# Side-chain swaps in a minibinder against an archaeal nuclease-like protein

The target is the archaeal Phage-Barnase-EndoU-ColicinE5/D-RelE like nuclease 3 domain-containing protein, or possibly one domain of it.

Target sequence: MDVIIFEVNDKTGRKIRLTKRAWTHIREEHPEIVDPEEIAKVLKMPNKILSSDRDDSVGWYFLYKKERKEYLKVSAKYLNGEGFIITAHHTTKLQ

Starting binder: LYEAVVGLVRDIVRQVMIELGEPVEPGFLSLLTSEYYLLFGDAAAEVVEAEGILPEEVNIARALSVPRLREVYEEIRSAVVAHLERLQRKRQ

The two are predicted to dock like this:
């Protein structure tokens, strides 16, 4: 079992976890994301929640970051009413 | 080691996408790669280290030639195939 960095209820009440493995992956691919609490905020208070159009078991959460003029996008895989974070990155697109 | 293993997973995902006729779009490739790296990356990394495989030698051809790494390759490939077939069936 992987170490859990955090587990939070998203805006809709779904329990979403960030594992150490996922956090390591995010840090390696997107080193500007330094604080896992920023990811938790996106899950709790997103501007928008969308489903991936190619995979409806994947949810996208967006929170606008004024200092960057971009959204922080968090991608989560849903499983049995819960979810785990796959990745996160900044983007200007709500898609 | 991280980069080599992520690269191997990406190559496998790309291979399966091509085989199944799934458009290889960068975003979707990246998303699937991340998902399967989270599921299988530790197993792959353990084998790469145990077999003494140099990071620059980590690729599908090497995986097919090293029995323990081939096992991980087959697990990843099978999982990605099942995943993409399920999605393609839903679109029909």
């Amino acid at each position: 079992m992987d170490v859990i960095i955090f587990e939070v209820n998203d805006k809709t009440g779904r329990k979403i976890r960030l594992t150490k493995r996922a956090w390591t992956h995010i840090r390696e691919e997107h080193p500007e994301i330094v604080d896992p609490e920023e990811i938790a905020k996106v899950l709790k208070m997103p501007n928008k929640i969308l489903s991936s159009d190619r995979d409806d078991s994947v949810g996208w959460y967006f929170l606008y970051k004024k200092e960057r003029k971009e959204y922080l996008k968090v991608s989560a895989k849903y499983l049995n009413g819960e979810g785990f974070i796959i990745t996160a990155h900044h983007t200007t697109k709500l898609q | 080691l991280y980069e080599a293993v992520v690269g191997l997973v990406r190559d496998i995902v790309r291979q399966v996408m091509i085989e199944l006729g799934e458009p290889v779009e960068p975003g979707f490739l990246s998303l699937l790669t991340s998902e399967y790296y989270l599921l299988f990356g530790d197993a792959a990394a353990e084998v790469v280290e145990a077999e003494g495989i140099l990071p620059e030698e980590v690729n599908i051809a090497r995986a097919l030639s090293v029995p323990r790494l081939r096992e991980v390759y087959e697990e990843i490939r099978s999982a990605v195939v099942a995943h993409l077939e399920r999605l393609q069936r839903k679109r029909q």

Every structure and outcome here is a computer model's reading of the interface, and none comes from an experiment.

## Glu22 to Arg

Swapping the binder's Glu22 to Arg is expected to hurt. This loop glutamate forms a salt bridge with target Arg54, and the mutant cannot be placed reliably, probably because an attraction has become a repulsion.

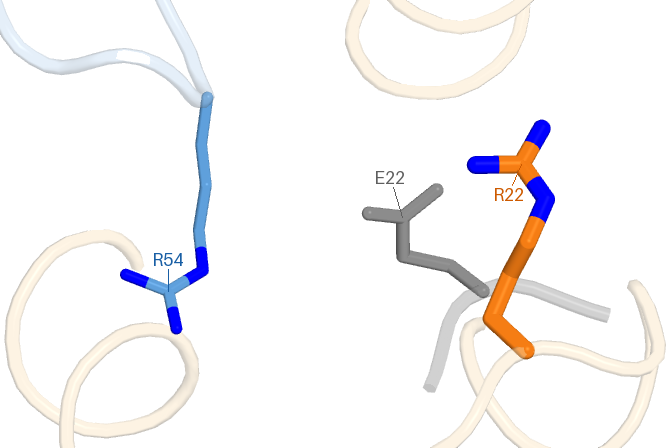
Glu22 to Arg beside target Arg54, with the old side chain gray, the new one orange and the target blue. Here and below, any dashes link polar atoms that lie close in one sampled model; only those that persist from model to model count as bonds in the text.

## Tyr2 to Lys and Glu25 to Asn

Computed binding drops steeply with this pair. In helix 1, Tyr2 hydrogen-bonds to target His25 and Glu29, while the binder's loop residue Glu25 pairs with target Arg54. The mutant has no dependable pose, and losing either the ring or the charge could be responsible.

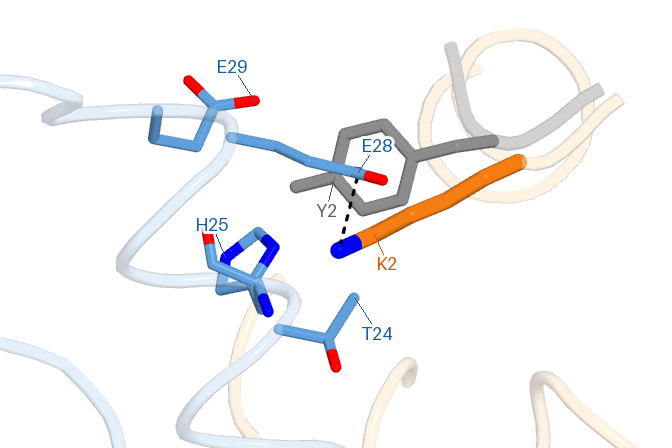
Tyr2 to Lys with target Thr24, His25, Glu28 and Glu29.

## Phe28 to Tyr and Leu87 to Arg

This mutant comes out far behind in the prediction. Phe28 in helix 2 rests against target Arg54, and Leu87 in helix 4 against target Asp55. An arginine beside that aspartate looks attractive on paper, but no convincing complex emerges. Nonpolar packing may suit this target loop better.

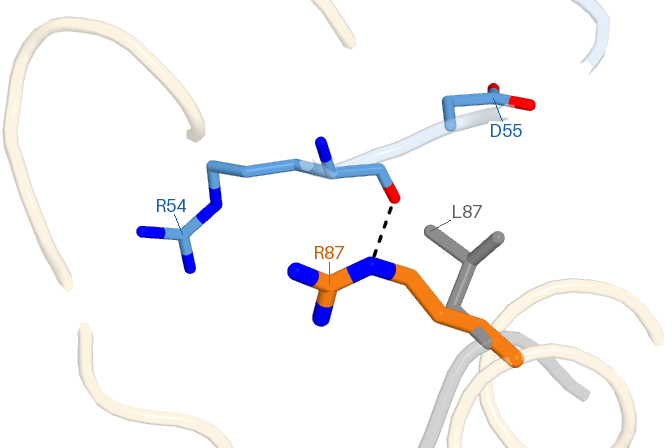
Leu87 to Arg near target Arg54 and Asp55.

## Leu38 to Phe and Asp42 to Thr

The calculation strongly disfavors these helix 2 swaps. Leu38 nestles among target Arg21, Ala22, Phe84 and Ile86, and the binder's Asp42 makes a salt bridge to the same arginine. The mutant's placement is uncertain: a ring may fit the leucine's site poorly, and threonine cannot supply the charge.

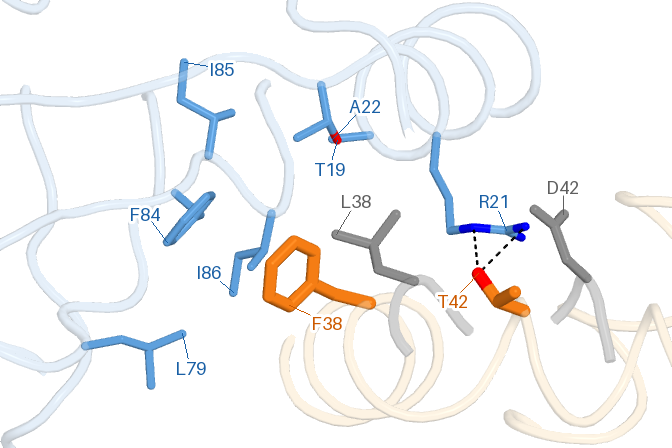
Leu38 to Phe and Asp42 to Thr amid target residues including Arg21, Ala22, Phe84 and Ile86.

## Tyr2 to His

With Tyr2 to His, the modelled interface improves, giving a new running best. Tyrosine hydrogen-bonds to target His25 and Glu29, whereas histidine bonds to target His25 and Glu28 and lies against both glutamates. The smaller polar ring may sit more comfortably at this acidic edge. The gain comes despite lost packing of binder Ser34 against target His25, and of binder Leu38 against target Phe84.

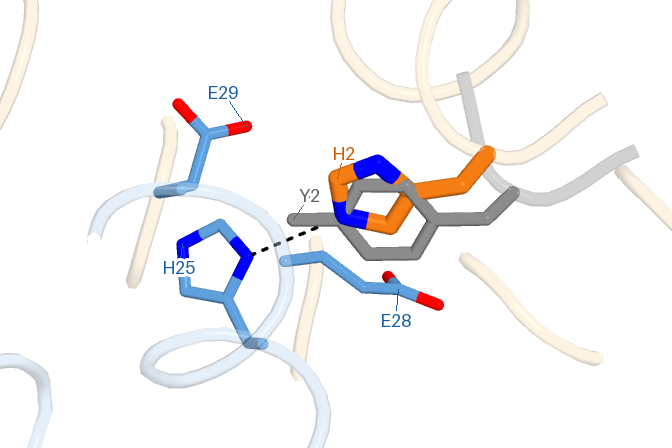
Tyr2 to His with target His25, Glu28 and Glu29.

## His83 to Ala and Arg91 to Tyr

Together these helix 4 swaps are expected to hurt badly. His83 hydrogen-bonds to target Asp55, and Arg91 to the backbone of target Arg54. Alanine cannot make the first bond and tyrosine may miss the second, which could explain why the model finds no settled arrangement.

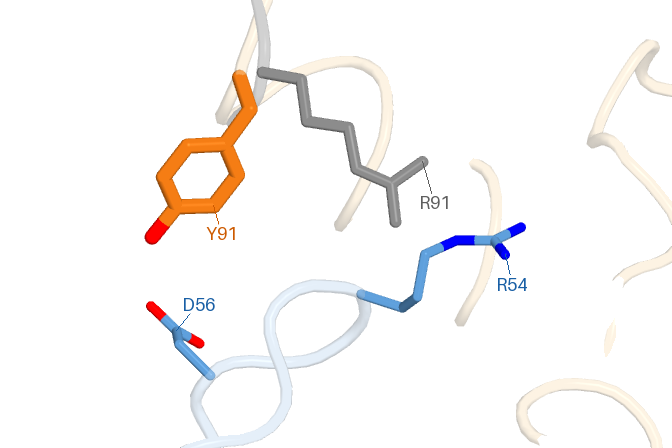
Arg91 to Tyr, laid onto the earlier design's pose, near target Arg54 and Asp56.

## Leu38 to Val and Leu87 to Arg

The modelled interface deteriorates sharply with this combination. In the running best, Leu38 touches target Arg21, Ala22, His25 and Ile86, and valine may be too short to span them. Binder Leu87, against target Asp55, again becomes arginine in a mutant that cannot be docked convincingly, so either swap could be at fault.

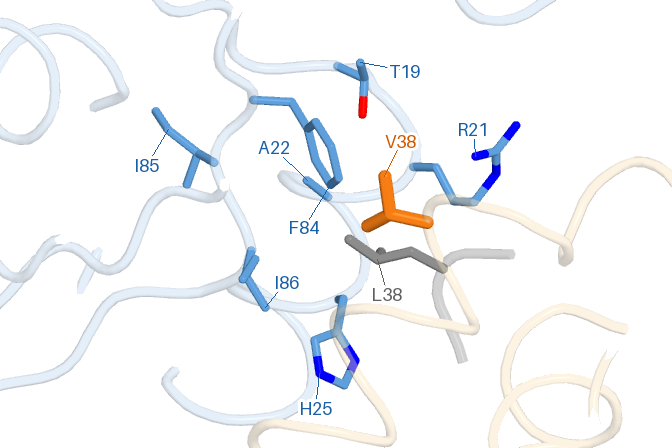
Leu38 to Val among target residues including Arg21, Ala22, His25 and Ile86.

## Glu3 to Arg and Tyr37 to Phe

This pair comes out ahead in the prediction, and both swaps are carried forward. Binder position 3 makes no lasting contact with either side chain, and the ring at position 37 leans on target His25 with or without its hydroxyl. The contacts do not explain the gain.

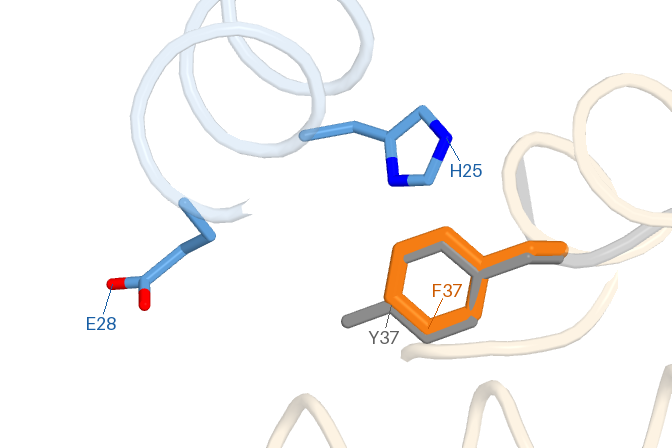
Tyr37 to Phe beside target His25 and Glu28.

## Pro23 to Lys and Asp42 to Asn

Computed binding goes down with these two swaps. The backbone of binder Pro23 hydrogen-bonds to target Arg54, and Asp42 pairs with target Arg21, but each replacement only grazes its arginine. A looser hold on both probably outweighs the packing that binder Leu31 gains against target Ile86.

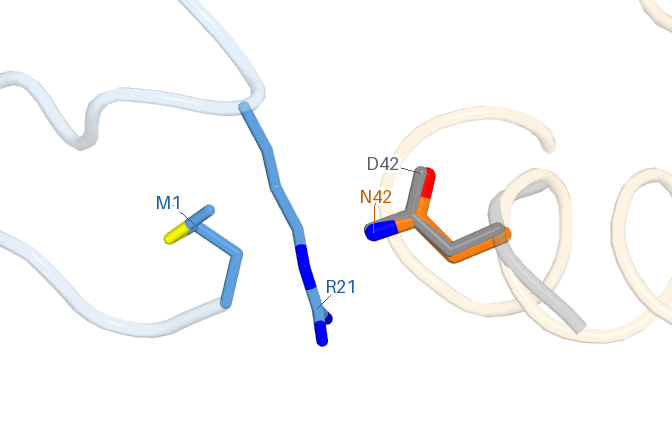
Asp42 to Asn with target Met1 and Arg21.

## Leu87 to Gln and Arg91 to Thr

The double swap is disfavored by the calculation. Gln87 gives up leucine's packing against target Asp55 and takes over Arg91's hydrogen bond to the backbone of target Arg54, while Thr91 keeps no regular contact. Helix 4 seems to trade two points of attachment for one.

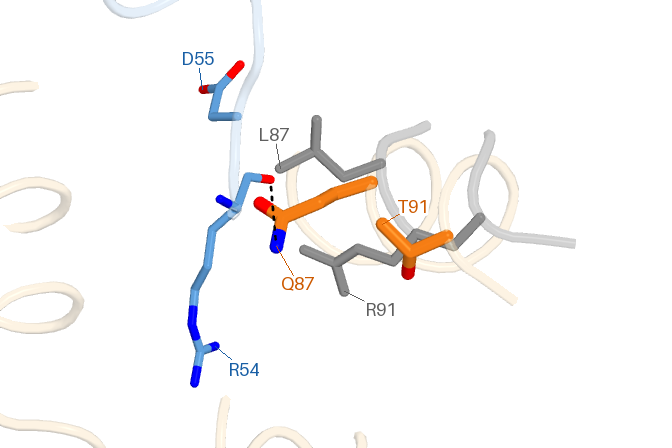
Leu87 to Gln and Arg91 to Thr near target Arg54 and Asp55.

## Phe28 to Val and Phe37 to Asp

Replacing both rings puts the mutant far behind in the prediction. Phe28 lies against target Arg54 and Phe37 against target His25, both flat partners that generally suit an aromatic face. Without the rings the pose is unreliable, though their separate contributions are unknown.

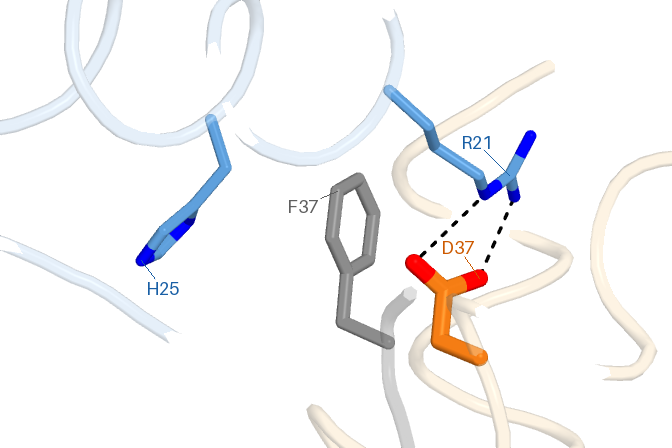
Phe37 to Asp with target Arg21 and His25.

## His2 to Gln and Glu35 to Lys

A large fall in computed binding follows these swaps. His2 bonds to target His25, and Glu35 in helix 2 forms a salt bridge with target Lys77 while sitting close to target Asp55. Lysine would relieve the repulsion between acids but face another positive charge. With no trustworthy pose, that cost cannot be separated from losing the histidine.

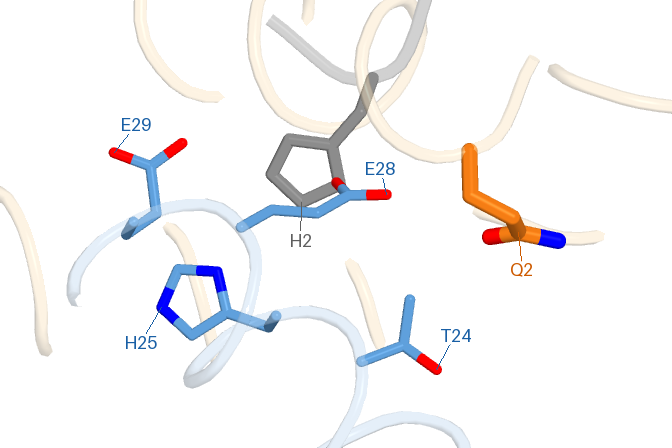
His2 to Gln with target Thr24, His25, Glu28 and Glu29.

## Glu25 to Asp and Leu31 to Gln

The calculation favors this mutant, which becomes the running best. Gln31 in helix 2 keeps leucine's packing against target Val58 and adds hydrogen bonds to target Ser52 and Trp60, so an amide plausibly suits this partly polar site. Binder Asp25 also settles against target Arg54, which the glutamate only brushes, and may share the credit.

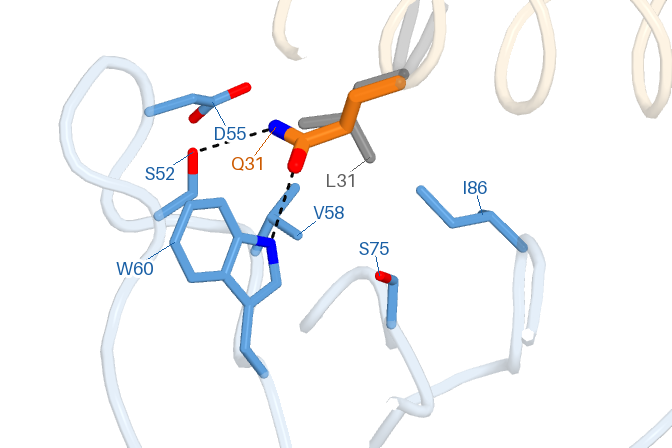
Leu31 to Gln among target residues including Ser52, Val58 and Trp60.

## Gly27 to Glu and Ser34 to Asp

These helix 2 swaps are expected to hurt. Position 27 has no persistent target contact before or after. Asp34 keeps serine's hydrogen bond to target His25 and its packing against target Thr87, and also reaches target Ile86. Nothing in these contacts accounts for the loss.

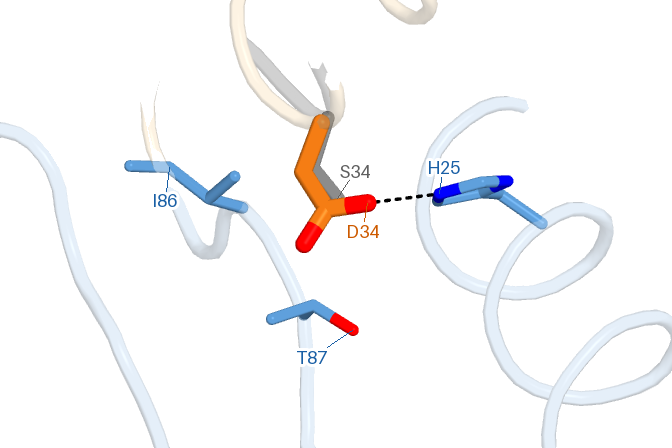
Ser34 to Asp with target His25, Ile86 and Thr87.

## Ser34 to Asp and His83 to Gln

Computed binding is essentially unchanged by this pairing, so the running best stands. Asp34 again adds contact with target Ile86, while Gln83 bonds to target Lys77 in place of Asp55. The swaps may both be neutral, or they may cancel.

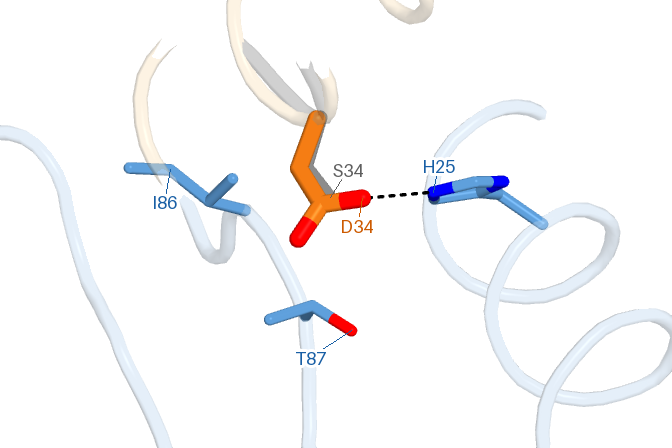
Ser34 to Asp beside target His25, Ile86 and Thr87.

## Gly27 to Glu and His83 to Gln

This combination comes out behind in the prediction. Glu27 gains a salt bridge to target Lys73 and Gln83 keeps the bond to target Asp55, but binder Asp25 loses its packing against target Arg54. Both mutants carrying Glu27 lose ground, which casts suspicion on it without isolating it.

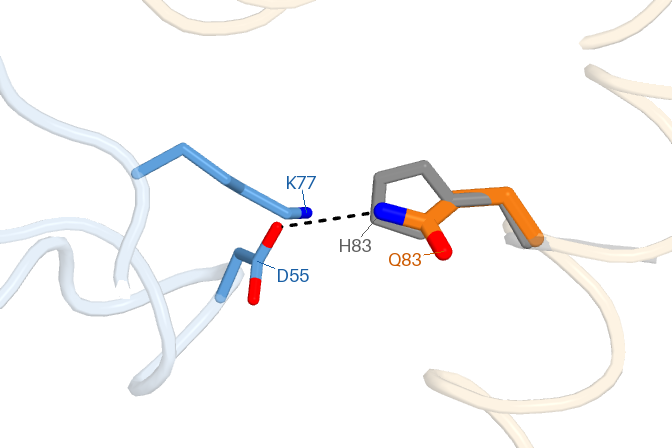
His83 to Gln with target Asp55 and Lys77.

## Met17 to Leu and His83 to Gln

Here the modelled interface deteriorates greatly. Position 17 in helix 1 holds no steady contact, while Gln83 shifts its hydrogen bond from target Asp55 to the backbone of target Arg54. Binder Arg91 loses its own bond to that backbone, and binder Asp25 exchanges packing for a salt bridge with the same target arginine. This rearrangement may be costly, or Leu17 may disturb the binder's fold.

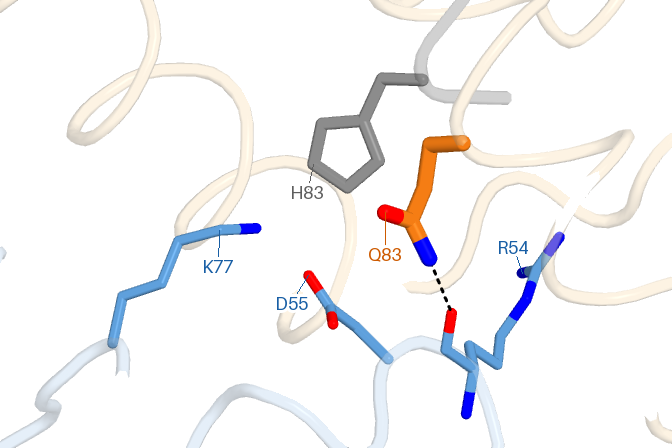
His83 to Gln near target Arg54, Asp55 and Lys77.

## Asp25 to Glu and Ser34 to Asp

Computed binding goes up with these swaps, and both are kept. The binder's restored Glu25 only skims target Arg54, while Asp34 bonds to target His25 and lies against target Ile86 and Thr87. The added packing may help, but Asp34 makes the same contacts in mutants that do not improve, so the accompanying swap appears to matter.

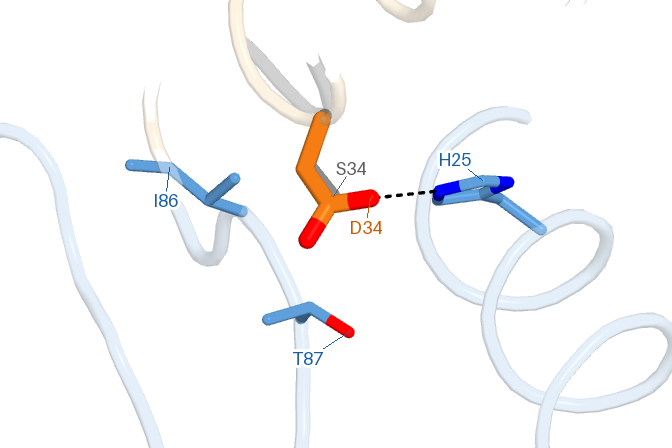
Ser34 to Asp alongside target His25, Ile86 and Thr87.

## His2 to Tyr and Phe28 to Trp

Enlarging both rings is disfavored by the calculation. Tyr2 adds a hydrogen bond to target Glu29, and Trp28 extends to target Asp55. However, target Arg54 loses its salt bridge to binder Glu22 and its bond to the binder's Pro23 backbone, pairing with binder Glu25 instead. The bulkier tryptophan may be unsettling that network.

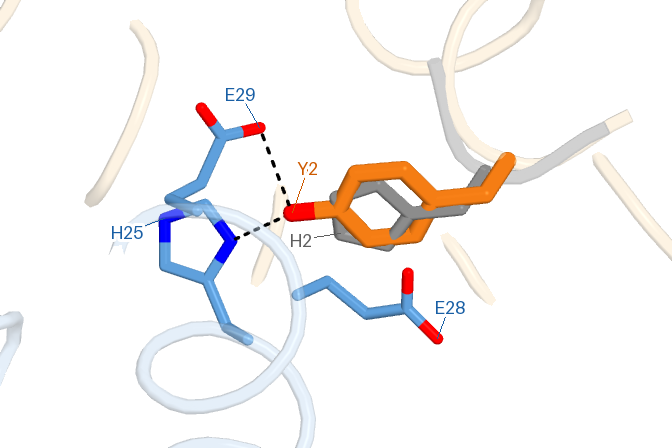
His2 to Tyr with target His25, Glu28 and Glu29.

## The final design and what the predictions favor

The overall best carries Tyr2 to His, Glu3 to Arg, Leu31 to Gln, Ser34 to Asp and Tyr37 to Phe, and comes out far ahead of the start in the prediction.

Final binder: LHRAVVGLVRDIVRQVMIELGEPVEPGFLSQLTDEYFLLFGDAAAEVVEAEGILPEEVNIARALSVPRLREVYEEIRSAVVAHLERLQRKRQ

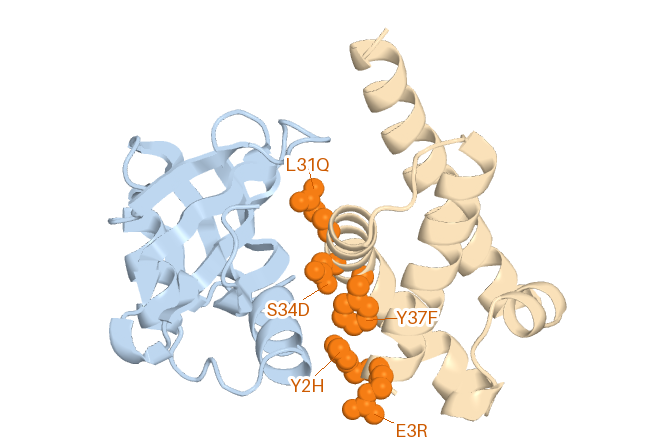
The final complex, with the target pale blue, the binder pale orange and side chains that differ from the start as orange spheres.

Along the target's helix, the predictions favor a compact polar ring at binder position 2, where histidine is the only gain traced to a single swap. They also favor an aromatic ring at 37 against target His25, leucine at 38 reaching target Ala22 and Ile86, and an acid at 42 for target Arg21. Over the target's strands they prefer side chains that combine packing with polar bonds: glutamine at 31, glutamate at 35 and, depending on context, aspartate at 34.

The target loop from Arg54 to Asp56 is held from two parts of the binder. Glu22, the Pro23 backbone and Phe28 surround the arginine, while helix 4 supplies hydrogen bonds from His83 and Arg91, packing from Leu87 and a salt bridge from Lys90.

The predictions disfavor mutants that reverse or remove the acids at binder positions 22, 35 and 42, resize Phe28 or Leu38, or make Leu87 polar, although most of this evidence comes from paired swaps. New contacts are not expected to be enough when they cost the established bonds to target Arg54.